# Nanobody design against UPF0235 protein AUJ89_03740

Target, UPF0235 protein AUJ89_03740: MKLINIKVIANAKRNEVIEEEGRLKVRCRAPAVEGKANKAVIALLAKHLDVKKSRIKIGRGEKSAEKVIEVHF

Starting nanobody (numbered sequentially, not by an antibody scheme): QLQLVESGGGLVQAGGSLRLSCTASGRTKSMGWFRQGPGKEREFVARITIFVGITYYADSVKGRFTISRDNAKNTLYLQMNSLKSEDTAVYYCAARPLSHDDPFDEYYSWGKGTRVTVSS

Modelled complex:
């Protein structure tokens, strides 16, 4: 299992994942409404990391813009 | 355009070892190796995801081949041990470029290949 720190920007103009020092910034078009942004974040991370969505869990900060993501092997 | 340059191929006796290298010209989200033997279709060998380092292997090479990457050099390696005549092939480096675009753009980029010949 690997842990990744992320910062989520909801209601963004475009979907993108930006690698930063010590974290990923995830910009998503989805609104900051419970569940919608999180679902979009998981999808964007799966594409960026080139892994199945089922390997990705939100470990901490499910309701926060700052999250800890678990990537399961 | 992402460029991939392989090296390290050659002639080796069965039971021997070789290490292949592949240098990428740009950022990738995953890299891997495919091979094409005489009269056969190209087949998957191994893949590694760049950010998290998850590895995948074809059943035929598990326990004998090890894929790894040097992130600083943007270089992919394939350590091939206990080589068999069946491993004779042209080995191709492949990568999925890192992209932020939508729609989906998961095309593999391919190297020109490096020949591995395993003699008995």
């Amino acid at each position: 299992m690997k842990l990744i720190n992320i910062k989520v920007i909801a209601n963004a103009k475009r979907n993108e994942v930006i690698e930063e020092e010590g974290r990923l910034k995830v910009r998503c078009r989805a609104p900051a409404v419970e569940g919608k942004a999180n679902k979009a974040v998981i999808a964007l991370l799966a594409k960026h990391l080139d892994v199945k969505k089922s390997r990705i869990k939100i470990g901490r900060g499910e309701k926060s813009a700052e999250k800890v993501i678990e990537v399961h092997f | 355009q992402l460029q991939l340059v392989e090296s390290g191929g050659g002639l080796v006796q069965a039971g021997g070892s070789l290490r292949l290298s592949c240098t990428a010209s740009g950022r990738t989200k995953s890299m891997g190796w495919f091979r094409q033997g005489p009269g056969k279709e190209r087949e998957f060998v191994a893949r590694i995801t760049i950010f998290v380092g998850i590895t995948y292997y074809a059943d035929s090479v598990k326990g004998r081949f090890t894929i790894s990457r040097d992130n600083a050099k943007n270089t992919l390696y394939l350590q091939m041990n206990s080589l068999k005549s069946e491993d004779t092939a042209v080995y191709y480096c492949a990568a999925r470029p890192l992209s932020h675009d939508d729609p989906f753009d998961e095309y593999y980029s391919w190297g020109k290949g490096t020949r591995v010949t395993v003699s008995s």

All structures, and all gains, losses and ties in binding, are computational estimates rather than measurements.

## I54W and F104W

Predicted outcome of I54W with F104W: the pair greatly destabilizes the complex. In the starting binder, I54 rests against target F73, while F104 has no lasting contact. The variant cannot be placed reliably on the target. Tryptophan may be too bulky beside F73, though neither change is tested alone.

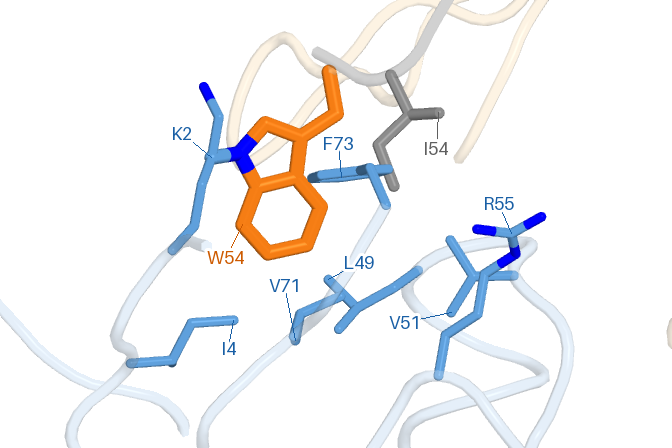
I54W near target V51, R55, V71 and F73, with the old side chain gray, the new one orange and target residues blue. In every panel, a dashed line is a polar contact in that particular model; a bond that most other predictions lack is treated as absent in the text.

## S99T and F104I

Here's what S99T and F104I do to this binder: they leave predicted affinity about the same. Neither position holds a contact before or after, which may explain the tolerance. Binder K29 stops packing against target H48, at no evident cost. The starting sequence remains the best design so far.

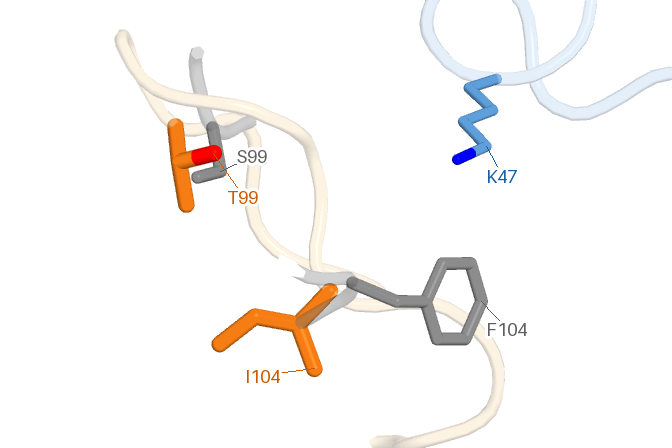
F104I and S99T, shown with target K47.

## S30R, H100Y and D102L

For the S30R, H100Y and D102L variant, modelled binding is far weaker than that of the best design so far. Binder S30 originally hydrogen-bonds to target D50, whereas H100 only grazes target residues 14–18 and D102 grazes target K47. No dependable binding mode remains. Arginine could in principle pair with D50, but it may not fit where the small serine sits.

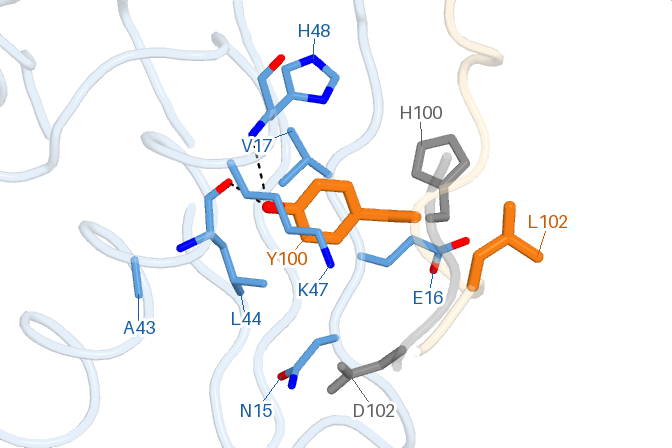
H100Y and D102L, with target N15, E16, V17, K47 and H48.

## K29N, R47K and R96K

The verdict on K29N, R47K and R96K is reduced predicted binding. In the starting binder, K29 hydrogen-bonds to the backbone of target K47, and R47 and R96 form salt bridges with target D50. The variant's placement is uncertain. Lysine keeps the charge but lacks arginine's flat, hydrogen-bonding guanidinium group, so charge alone may not satisfy D50. Shortening K29 could also contribute.

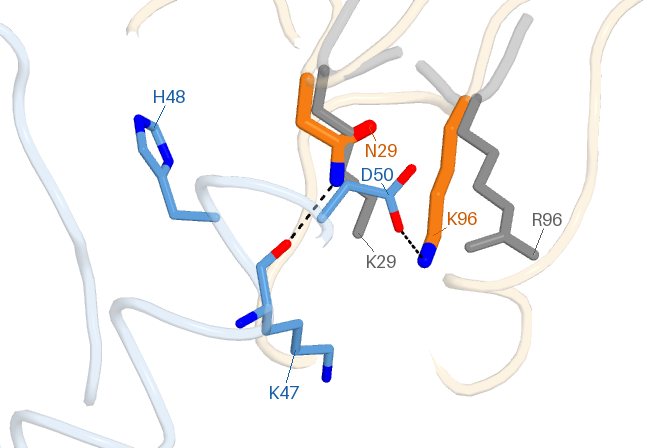
K29N and R96K, with target K47, H48 and D50.

## R27M and D105Q

The R27M and D105Q variant may well bind less tightly than the best design so far, according to the prediction. Binder R27 forms a salt bridge with target E19, which neutral methionine cannot do, while D105 only brushes target K47. Losing that bridge is a plausible cause, but the variant gives no reliable structure to check.

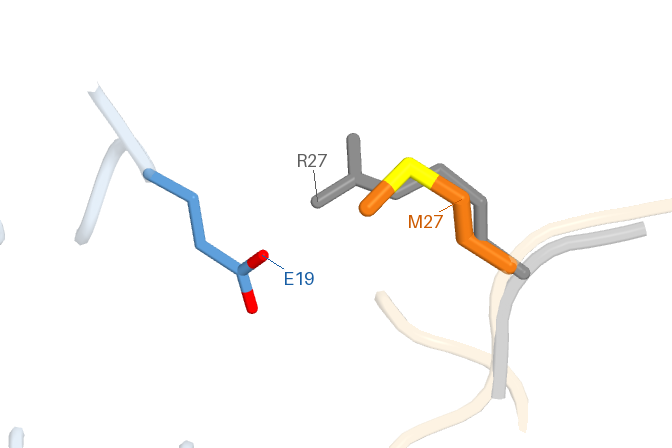
R27M, shown with target E19.

## K29Q, R47H and H100V

Computed outcome of K29Q, R47H and H100V: a much less stable complex. The changes replace the binder lysine that reaches the backbone of target K47, an arginine paired with target D50, and a marginally involved histidine. No convincing arrangement emerges. Histidine at position 47, shorter and mostly neutral, is probably a poor substitute for arginine.

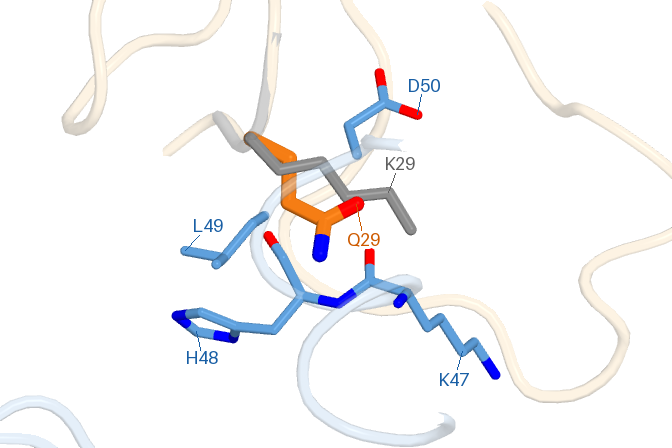
K29Q overlaid on the earlier design's pose, with target K47, H48, L49 and D50.

## S30L, R47N and I54W

Here's what S30L, R47N and I54W do: they sharply lower predicted affinity. Leucine cannot reproduce the side-chain hydrogen bond from binder S30 to target D50, nor asparagine the salt bridge from R47. Tryptophan again replaces the isoleucine beside target F73. Any of these could explain why the variant finds no settled position.

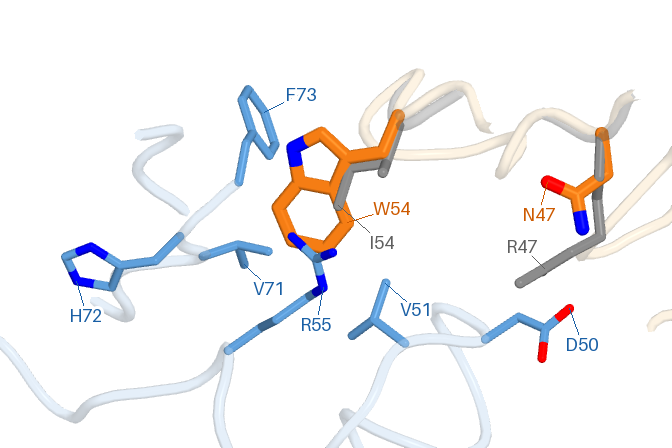
I54W and R47N overlaid on the earlier design's pose, with target D50, R55, V71 and F73.

## F51Y and F104Q

For the F51Y and F104Q variant, predicted binding is stronger than that of the best design so far. Like phenylalanine, binder Y51 lies against target I4, E19, L24 and L49, although its backbone hydrogen bond to target K2 is gone. Binder position 104 still has no regular partner.

Tyrosine may suit a hydrophobic patch bordered by an acid, but the contacts do not explain the gain or show which change supplies it. Both changes are carried forward.

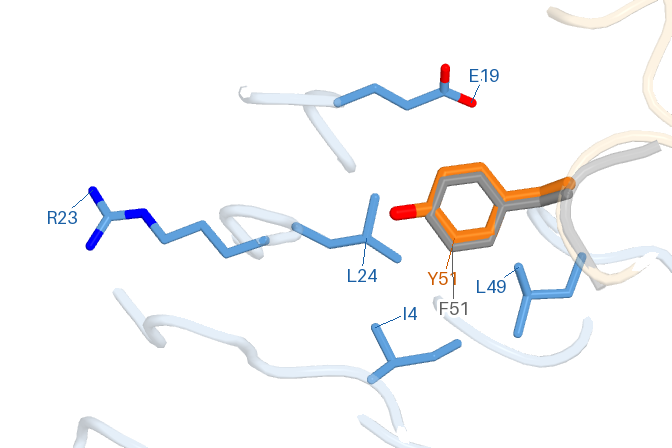
F51Y, with target I4, E19, R23, L24 and L49.

## T49L, Y51W and D102A

The computed verdict on T49L, Y51W and D102A is greatly reduced binding. Beforehand, binder Y51 covers the patch around target I4 and L24, T49 skims target residues 49–51, and D102 skims target K47. The variant has no trustworthy placement. The larger side chains at binder positions 49 and 51 may crowd the interface.

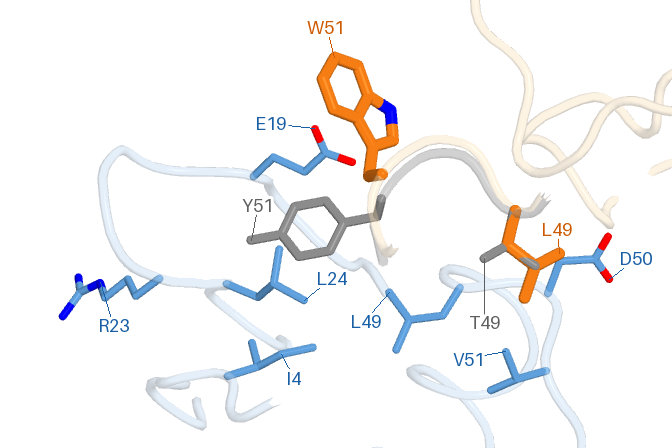
Y51W and T49L overlaid on the earlier design's pose, with target I4, E19, L24, L49 and D50.

## I54L, S99T and D102P

Predicted outcome of I54L, S99T and D102P: a more stable complex. Binder L54 keeps the contact with target F73 and also reaches target R55, and binder V52 now meets F73 too. T99 and P102 make no persistent contact, and a salt bridge that the preceding best design makes from binder D105 to target K47 disappears.

Leucine branches farther from the backbone than isoleucine and may fit this surface better, although proline could also help by stiffening the binder's loop. All three changes are kept.

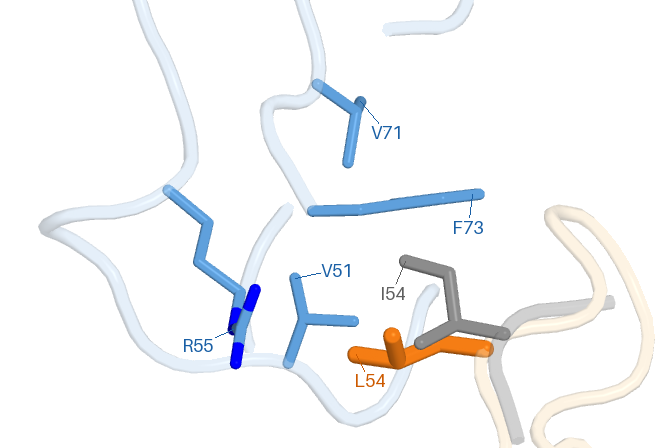
I54L, with target V51, R55, V71 and F73.

## Y51F, L54I and H100P

Taken as a whole, the Y51F, L54I and H100P variant is expected to bind less tightly than the best design so far. Binder F51 touches the same residues as tyrosine, but I54 loses target R55, V52 loses target F73, and P100 gives up the packing that H100 now makes on target E16. Binder R47 gains a hydrogen bond to the backbone of target D50, apparently too little to compensate. The result fits a preference for leucine at position 54 without isolating it.

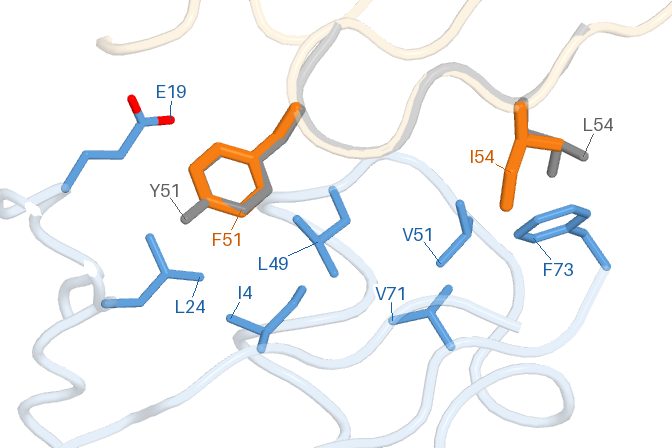
Y51F and L54I, with target I4, E19, L24, L49 and F73.

## T49A, H100N and P103G

Here's what T49A, H100N and P103G do: they raise predicted affinity. Binder N100 stays against target E16 and adds a hydrogen bond to the backbone of target V17; an amide is well suited to pairing with a strand's backbone. Binder A49 largely gives up threonine's contact with target D50, and position 103 remains unengaged.

Elsewhere, binder R47 gains a hydrogen bond to the D50 backbone, D105 regains its bridge to target K47, and K29 leaves target H48. The added polar contacts plausibly account for the gain. All three changes are carried forward.

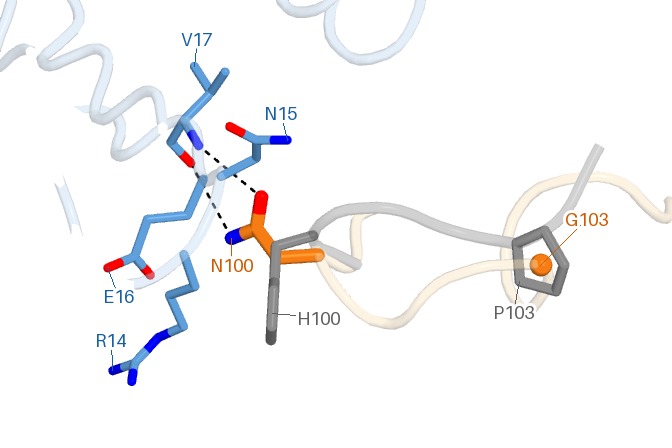
H100N and P103G, with target R14, N15, E16 and V17.

## S30G and N100D

For the S30G and N100D variant, computed binding is far weaker than that of the best design so far. Binder G30 has no hydroxyl to offer target D50, and D100 loses the hydrogen bond to target V17, perhaps because neighbouring E16 repels it. Binder K29 shifts its packing from target D50 to H48, while L98 loses H48. Both changes remove polar contacts, so their shares of the loss cannot be separated.

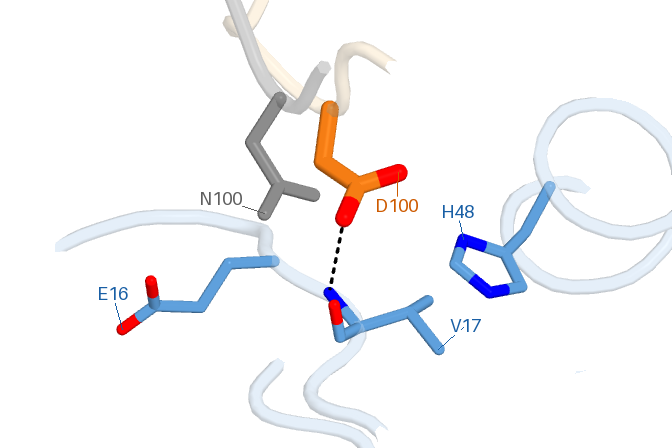
N100D, with target E16, V17 and H48.

## R47F, R96K and N100I

The verdict on R47F, R96K and N100I is a steep fall in predicted binding. The binder arginines that pair with target D50 are replaced, and isoleucine lacks the amide that N100 presents to target V17. No reliable complex is modelled, consistent with these polar groups helping to orient the binder.

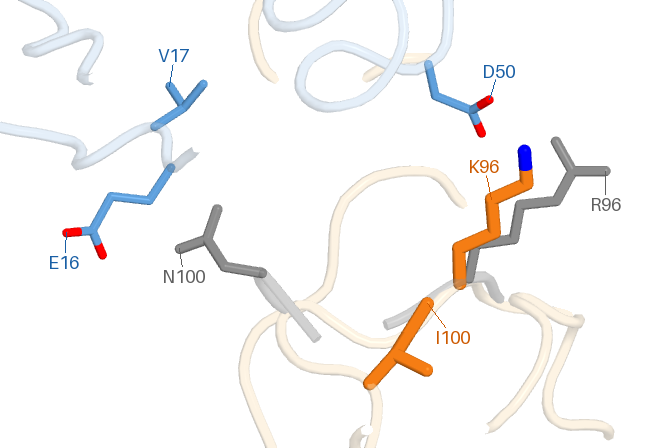
R96K and N100I overlaid on the earlier design's pose, with target E16, V17 and D50.

## R27H, S30N and R96Y

The R27H, S30N and R96Y variant may well bind far less tightly than the best design so far, by the computed estimate. It removes the binder arginines that bridge to target E19 (R27) and D50 (R96), and enlarges the serine beside D50. Its position on the target is unresolved, possibly because the new, largely neutral side chains cannot replace those charge pairs.

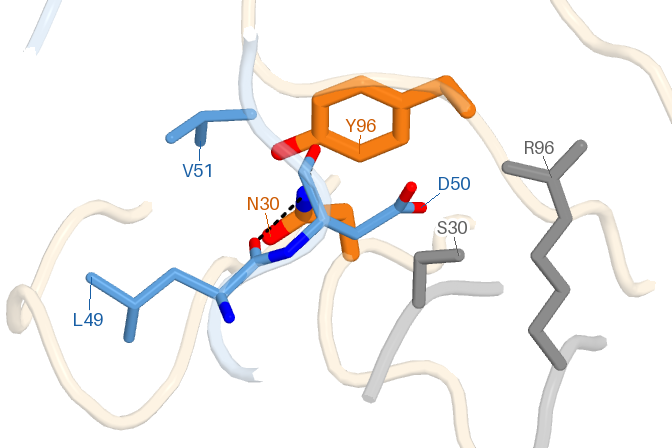
S30N and R96Y, with target L49, D50 and V51.

## R27M and Y51L

Predicted outcome of R27M and Y51L: a strongly destabilized complex. Binder M27 loses the salt bridge to target E19 and finds no other partner. L51 keeps target E19 and L49 and picks up H48, but no longer covers I4 and L24. An aromatic ring may be needed to span this patch, though the missing bridge could matter as much.

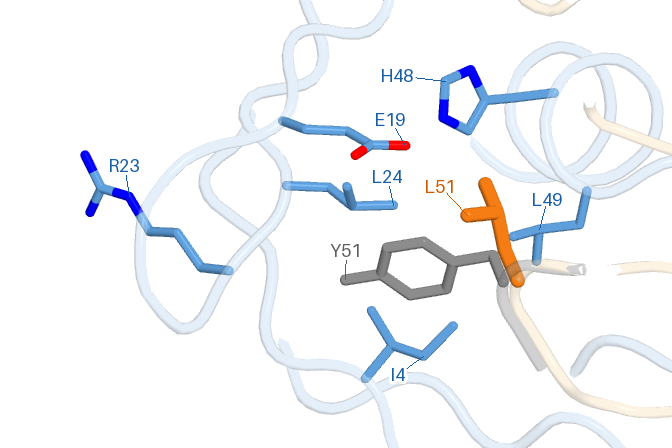
Y51L, with target I4, E19, L24, H48 and L49.

## Final design: T49A, F51Y, I54L, S99T, H100N, D102P, P103G and F104Q

The best design overall is the one completed by T49A, H100N and P103G. It is predicted to bind far better than the starting nanobody, and its interface is modelled with confidence.

Final sequence: QLQLVESGGGLVQAGGSLRLSCTASGRTKSMGWFRQGPGKEREFVARIAIYVGLTYYADSVKGRFTISRDNAKNTLYLQMNSLKSEDTAVYYCAARPLTNDPGQDEYYSWGKGTRVTVSS

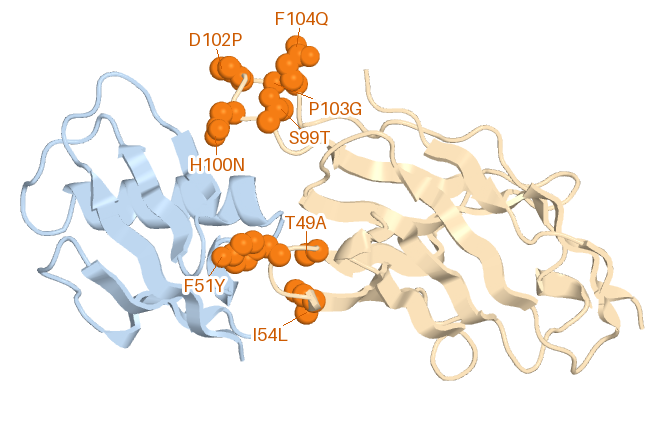
The whole final complex, with the target pale blue, the binder pale orange and side chains that differ from the start as orange spheres.

## What this target wants from a binder

The predictions favor a polar cluster around target D50: serine at binder position 30, arginines at 47 and 96, and a lysine at 29 that also reaches the backbone of target K47. Binder R27 pairs with target E19, D105 pairs with target K47, and L98 rests on target H48.

They also favor tyrosine at binder position 51 for target I4, L24 and L49, and moderately sized aliphatic residues, V52 and L54, against target F73. At binder position 100, a neutral amide suits the target strand at E16 and V17. Positions 99 and 102–104 make little contact and accept some substitution.

Because every variant combines changes, these preferences are inferences. They argue against replacing the binder's interface arginines, even with lysine, and against altering K29 or S30. They also disfavor tryptophan at 51 or 54, leucine at 51, and an acidic or hydrophobic residue at 100.